# Side chain by side chain: a minibinder for DsrE

The target is the sulfur reduction protein DsrE from Bifidobacterium.

Target sequence: MTDTLLESNPLILHASDLPEDVGRALRTAAAIVGDAECADTVLIVVNHTAISGLKTVSASDIPDGVGLVACAAAMRSHQIGEEDIPEIVRIVPSGMVFLAQMQPVQSGYIRL

Starting binder sequence: MEKFLAQFNSTQQDIVRSLVDDIDHGEFDDEILEFFKSTAETNWMKKTAKFVEKHHNFVKRLRALGLMN

Predicted starting complex, target first:
Amino acid sequence: MTDTLLESNPLILHASDLPEDVGRALRTAAAIVGDAECADTVLIVVNHTAISGLKTVSASDIPDGVGLVACAAAMRSHQIGEEDIPEIVRIVPSGMVFLAQMQPVQSGYIRL
Amino acid sequence: MEKFLAQFNSTQQDIVRSLVDDIDHGEFDDEILEFFKSTAETNWMKKTAKFVEKHHNFVKRLRALGLMN
């Protein structure tokens, strides 16, 4: 799922400030992928203090065409283990390094 | 920092600011720095990696001296 999304020029939503930004990003992503005139795929990158919002996400909250990417450094800083979040969430060493790597292939970037 | 950022688009600027925030909040380490440097393929990424390295080393020094958390 997440690897296929990386190959599709996704729109990036960046959730970094508040745990509730994760839920807001999921709702925004659902609206985006549900609209034929918007992007077909969305990646939500979560770091900093928003990382705690991943603890309340279930796999059923993640629409088709939407991927979640978690910053491992933020997870460690907030004592979040891999068992605390859905298995489908991709964990990367640094969310911001991941975003820098995606810049050439993303279709857009919105910081929430 | 604003002079450095002026050469980049708004997305790139947000990424640089967020990397600095990661460093300031202890969410950036030597392994992440080396990974970023080894994968920096574009001119803006190479410039950003150098900028981030300087800031990372400065913050490490402050922490070693007990002047920062």

Every structure and effect on binding described here is a prediction model's best guess, and none has been measured.

## 1. Asn69Gln

Each candidate is built on the template, the best design so far, which at first is the starting binder. Asn69Gln changes the binder's final residue, which lies in a loop and has no lasting contact with the target.

The substitution is predicted to be neutral, and the template keeps Asn69. Glutamine finds no partner either, so the longer amide probably has nothing to act on.

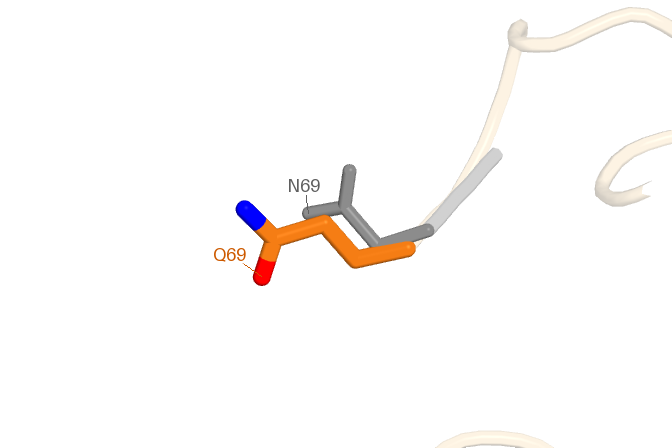
Asn69Gln, with the old side chain in gray and the new one in orange; target residues are blue in close-ups, but none is near enough to appear here. In every panel, a dashed line is a polar contact in that particular model; the text goes by what most predictions agree on, which may be fewer bonds.

## 2. Met45Leu

Met45, in the binder's fourth helix, rests against Ala100 and Gln101 on a target helix. Met45Leu swaps its flexible chain for a branched one.

Predicted affinity is about the same, so Met45 stays. Leucine touches Ala100 but not Gln101, and binder Ile15 loses contact with target Leu99. Those small packing losses appear to be tolerable.

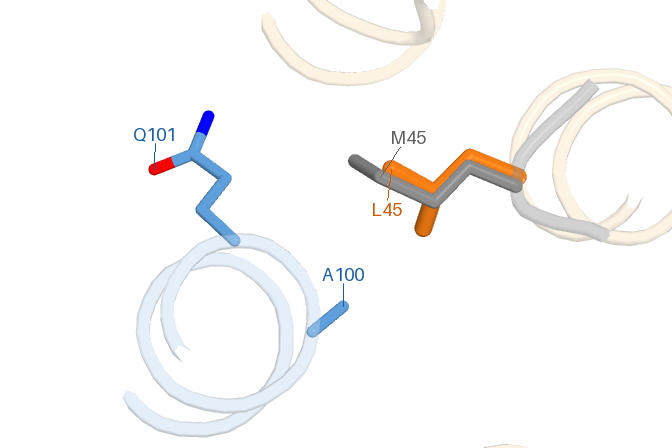
Met45Leu beside target Ala100 and Gln101.

## 3. Phe36Ile

Phe36Ile removes an aromatic ring from the binder's third helix, where it covers target Val97 and Ala100.

This is predicted to be deleterious and is not kept. The binder can no longer be placed reliably on the target, leaving no new contacts to interpret. Isoleucine, though hydrophobic, may be too short to cover the same surface.

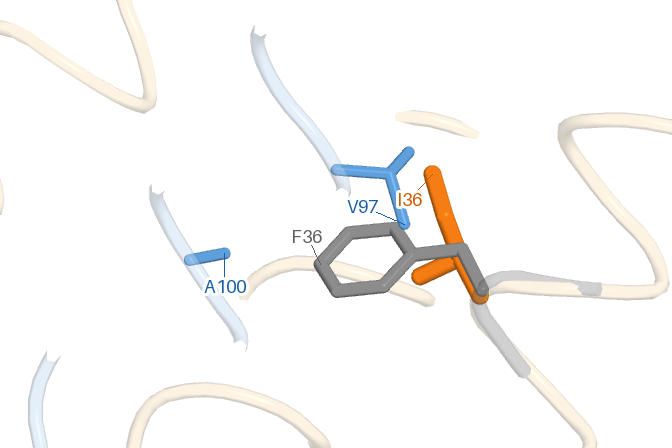
Phe36Ile with target Val97 and Ala100.

## 4. Asp14Val

Asp14, in the binder's second helix, only grazes target Tyr109 and Arg111. Asp14Val replaces its carboxylate with a small hydrophobic group.

The predicted effect is neutral, and the template is unchanged. Valine just brushes Tyr109. Any attraction between the aspartate and Arg111 apparently contributes little.

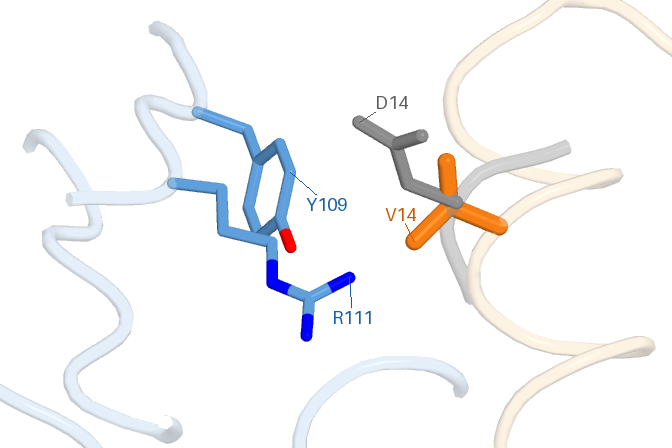
Asp14Val near target Tyr109 and Arg111.

## 5. Glu27Gln/Ile32Leu

This candidate pairs two conservative substitutions. Glu27, in a binder loop, lies against target His48, Ala73, Ala74 and Ser77 and hydrogen-bonds to that serine. Ile32, in the third helix, touches target Ser94.

Predicted affinity is lower, and both substitutions are dropped. The modelled binding arrangement is too uncertain to show why. The lost charge or the shifted branch point could matter, but their effects cannot be separated.

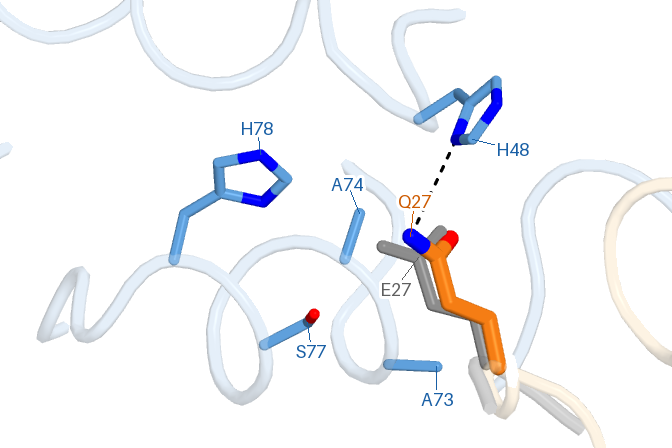
Glu27Gln among target His48, Ala73, Ala74, Ser77 and His78.

## 6. Gln12His

Gln12His puts an imidazole ring in the binder's second helix, where glutamine makes only glancing contact with target Gln103.

Predicted affinity hardly moves, so Gln12 remains. Histidine does settle against Gln103, which suggests that a little more contact with this polar side chain is worth little.

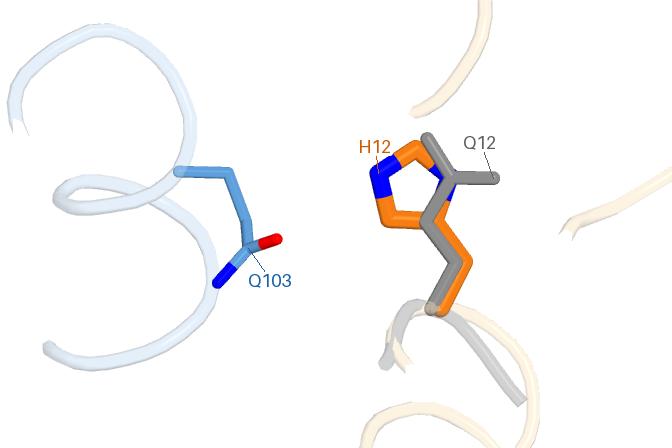
Gln12His next to target Gln103.

## 7. Ser18Gly

Ser18 sits in the binder's second helix, directly against target Met96. Ser18Gly removes its side chain altogether.

Predicted affinity is much higher, and this candidate becomes the template. Glycine scarcely touches Met96, so added contact at this position does not explain the gain. A plausible reading is that serine crowds the methionine, or holds a polar hydroxyl against a greasy surface. Glycine usually costs a helix some stability, but where two surfaces approach closely, the room it leaves can outweigh that cost.

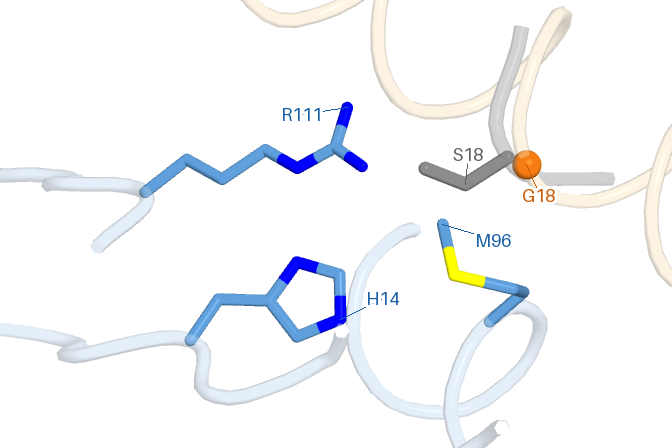
Ser18Gly with target His14, Met96 and Arg111.

## 8. Asp21Arg/Met45Gln

Asp21Arg reverses a charge in the binder's second helix, at a position with no consistent target contact. Met45Gln makes polar the side chain that leans on target Ala100 and Gln101.

Together they are predicted to be beneficial, and both enter the template. Arg21 forms a salt bridge with target Asp17, hydrogen-bonds to Ser16 and lies against His48. Gln45 hydrogen-bonds to the backbone of target Ala100. Binder Glu27 and Phe36 also pick up contacts with target His48 and Ala100, respectively.

Arginine's length and charge seem well suited to reaching the acidic target loop, while glutamine offers a partner to a backbone group. Either or both could account for the gain.

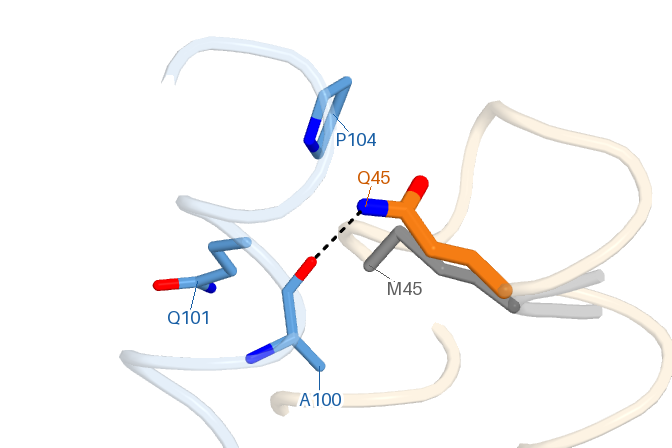
Met45Gln beside target Ala100, Gln101 and Pro104.

## 9. Arg21Glu/Trp44Phe

Arg21Glu places an acid where the binder engages target Ser16, Asp17 and His48. Trp44Phe shrinks a ring system in the fourth helix that covers target Ala100 and Gln103.

The pair lowers predicted affinity and is set aside. Of those partners, Glu21 keeps only His48 and Phe44 only Ala100. Contacts gained elsewhere, including a hydrogen bond from binder Asp22 to target His48, do not make up the difference. Losing the salt bridge and bringing a negative charge toward Asp17 is one likely cost, and the smaller ring may be another.

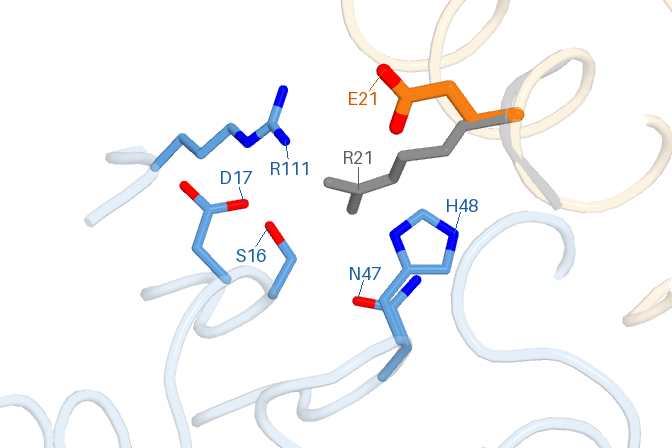
Arg21Glu with target Ser16, Asp17, Asn47, His48 and Arg111.

## 10. Phe36Asp

Phe36Asp exchanges the binder ring lying over target Val97 and Ala100 for a short, charged side chain.

The substitution is predicted to be strongly deleterious, so Phe36 stays. Aspartate reaches Val97 but not Ala100, and it probably has to shed water against a surface that offers no compensating charge. Together with Phe36Ile, this suggests that the position needs both size and hydrophobicity.

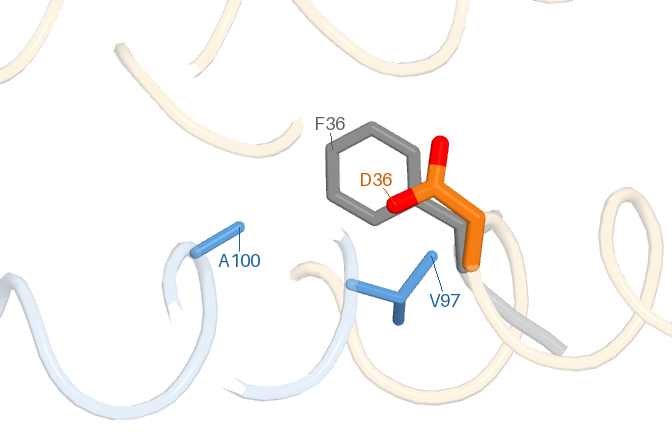
Phe36Asp facing target Val97 and Ala100.

## 11. Trp44Phe/Gln45Gly

Two neighbors in the binder's fourth helix change together. Trp44 contacts target Ala100 and Gln103, and Gln45 hydrogen-bonds to the Ala100 backbone.

Predicted affinity is far lower, and the template holds. Phe44 retains only Ala100, while Gly45 has no steady partner. Contacts along the third helix shift too, with binder Phe35 trading target Gln101 for Pro93. Reduced packing, the missing hydrogen bond and a more flexible helix could all contribute. Trp44Phe has now appeared in two unfavorable pairs, but in neither case is its own effect isolated.

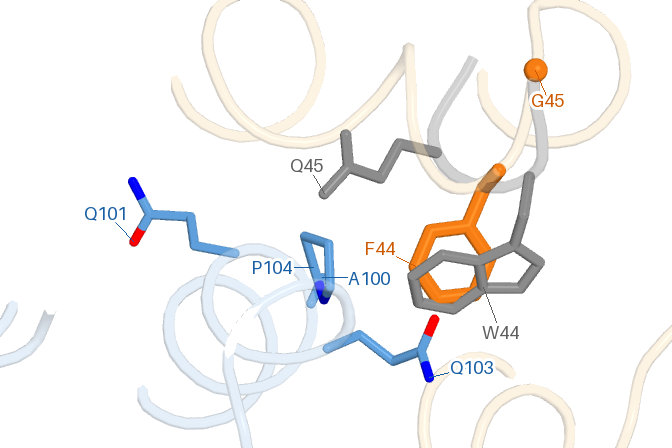
Trp44Phe/Gln45Gly with target Ala100, Gln101, Gln103 and Pro104.

## 12. Leu19Phe

Leu19, next to Gly18 in the binder's second helix, touches target Met96. Leu19Phe gives it a larger, flat side chain.

This is predicted to be beneficial, and Phe19 joins the template. The ring spans target Met96, Val97 and Ala100, probably filling the hydrophobic patch more completely than leucine does. Binder Arg21 adds a hydrogen bond to the backbone of target Ser16, and binder Glu27 adds one to target His48, although Glu27 and Phe35 give up some packing.

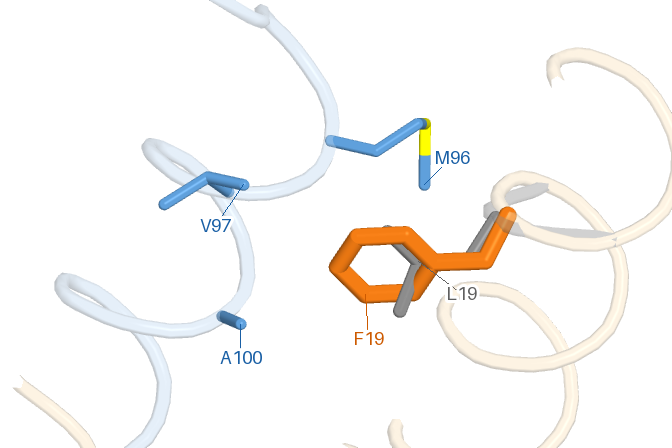
Leu19Phe against target Met96, Val97 and Ala100.

## 13. Asp14Ser/Ile32Lys

Asp14Ser trims a binder residue that lightly brushes target Met96, Tyr109 and Arg111. Ile32Lys introduces a positive charge where isoleucine meets target Ser94.

The combination is predicted to be deleterious and is not carried forward. Ser14 hydrogen-bonds to Tyr109, and Lys32 touches target Pro93 as well as Ser94. However, binder Asp29 loses its salt bridge to target Arg76, and binder Gln12 its hydrogen bond to target Gln103. Lysine may disturb the charge pairing around Arg76, though the serine could share responsibility.

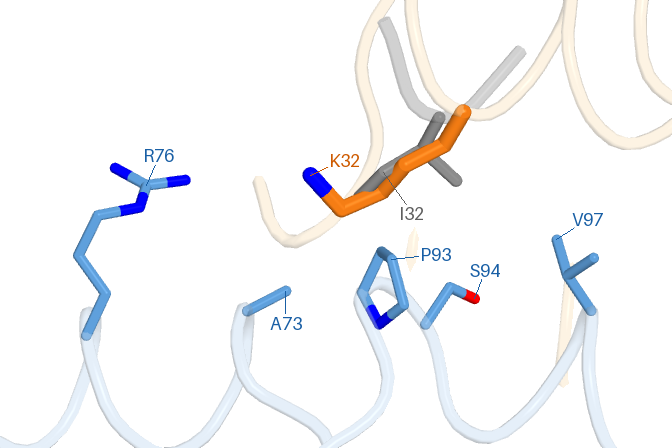
Ile32Lys among target Ala73, Arg76, Pro93, Ser94 and Val97.

## 14. Asp14Met

Asp14Met puts a long, uncharged side chain at the binder position that skims target Met96, Tyr109 and Arg111.

Predicted affinity is essentially unchanged, and Asp14 is retained. Methionine lies along Arg111 to no evident advantage. With aspartate, valine and methionine faring alike, this looks like a tolerant spot on the rim of the interface.

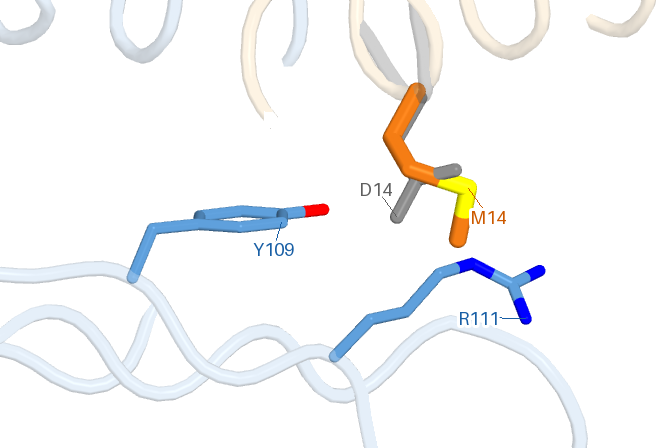
Asp14Met near target Tyr109 and Arg111.

## 15. Gln12Asn/Glu27His

Gln12Asn shortens a binder amide that, in this template, hydrogen-bonds to target Gln103. Glu27His replaces the loop acid that hydrogen-bonds to target His48 and Ser77 and touches Ala74.

The result is lower predicted affinity, so neither is adopted. Asn12 still bonds to Gln103. His27 keeps the bond to Ser77 and the contact with Ala74 but merely rests against His48, which now bonds to binder His25. Binder Ile15 also loses touch with Gln103. With so much preserved, the contacts give no clear explanation. As with Glu27Gln/Ile32Leu, the missing negative charge is a possible cause.

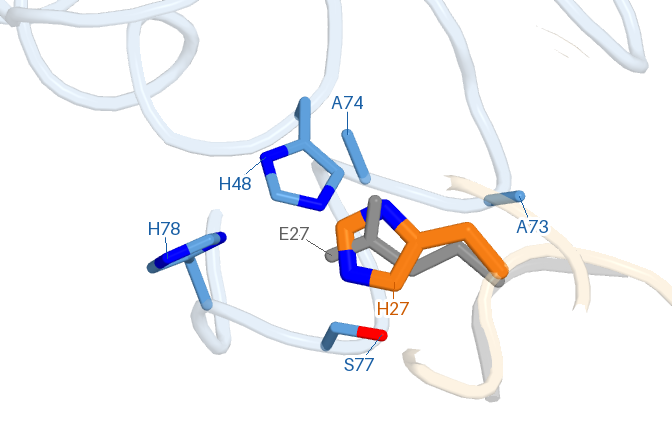
Glu27His with target His48, Ala73, Ala74, Ser77 and His78.

## 16. Gly18Ser/His25Glu

Gly18Ser returns a side chain to the position that hardly touches target Met96. His25Glu, further along the binder's second helix, alters a residue resting on target His48.

This pair is predicted to be strongly deleterious and is not kept. Ser18 presses on Met96 again, and Glu25 hydrogen-bonds to His48. Meanwhile, binder Ile15 loses contact with target Ala100, Arg21 its bond to the target Ser16 backbone, and Glu27 its bond to His48. Given the large effect of Ser18Gly alone, the serine is the likelier cause, perhaps by nudging the helix off the target, but Glu25 may contribute.

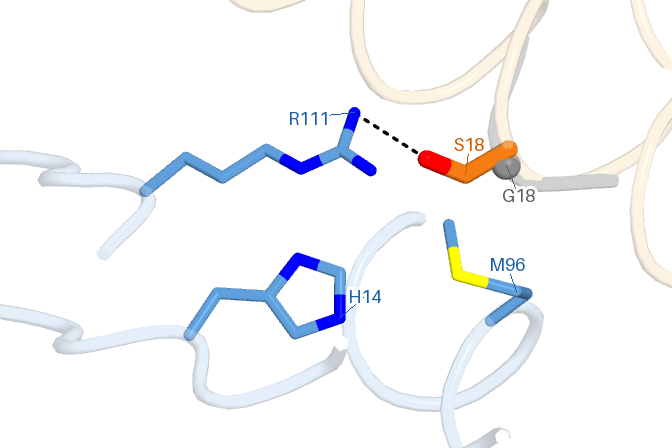
Gly18Ser with target His14, Met96 and Arg111.

## What DsrE wants from a binder

The best design overall is candidate 12, which carries Ser18Gly/Leu19Phe/Asp21Arg/Met45Gln and has much higher predicted affinity than the starting binder. Its interface is modelled with confidence.

Final binder sequence: MEKFLAQFNSTQQDIVRGFVRDIDHGEFDDEILEFFKSTAETNWQKKTAKFVEKHHNFVKRLRALGLMN

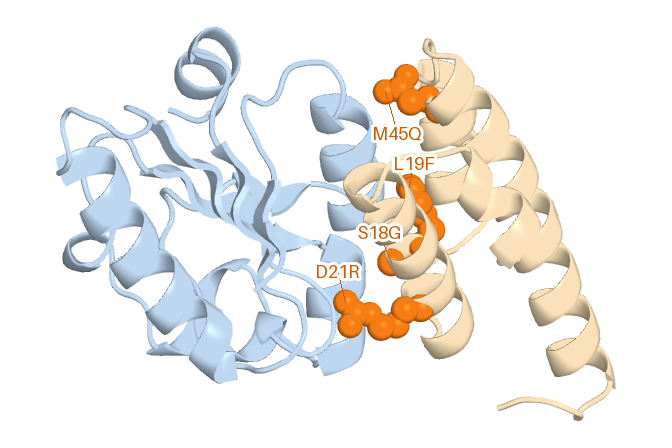
The final complex, with the target in pale blue, the binder in pale orange and the side chains that differ from the start as orange spheres.

The predictions favor close hydrophobic coverage of the target helix bearing Met96, Val97, Leu99 and Ala100. Binder Ile15, Phe19, Phe35, Phe36 and Trp44 supply it. Single substitutions give the clearest guidance: phenylalanine is preferred to leucine at position 19 and to isoleucine or aspartate at 36, while position 18 does far better with glycine than with serine.

Around that core, the predictions favor polar side chains matched to their partners. On the binder, Arg21 reaches target Ser16 and Asp17, Glu27 bonds to His48 and Ser77, Asp29 pairs with Arg76, and Gln45 meets the Ala100 backbone. These preferences are less certain, as are those for Ile32 and Trp44, because they rest on paired substitutions or on modelled contacts alone. Binder positions 14 and 69 seem to offer little to gain.

The changes to avoid, by these predictions, are a smaller or charged residue at binder position 36 and even a side chain as small as serine at 18. More tentatively, they also argue against an acid at 21, losing the acid at 27, lysine at 32 and trimming positions 44 and 45 together.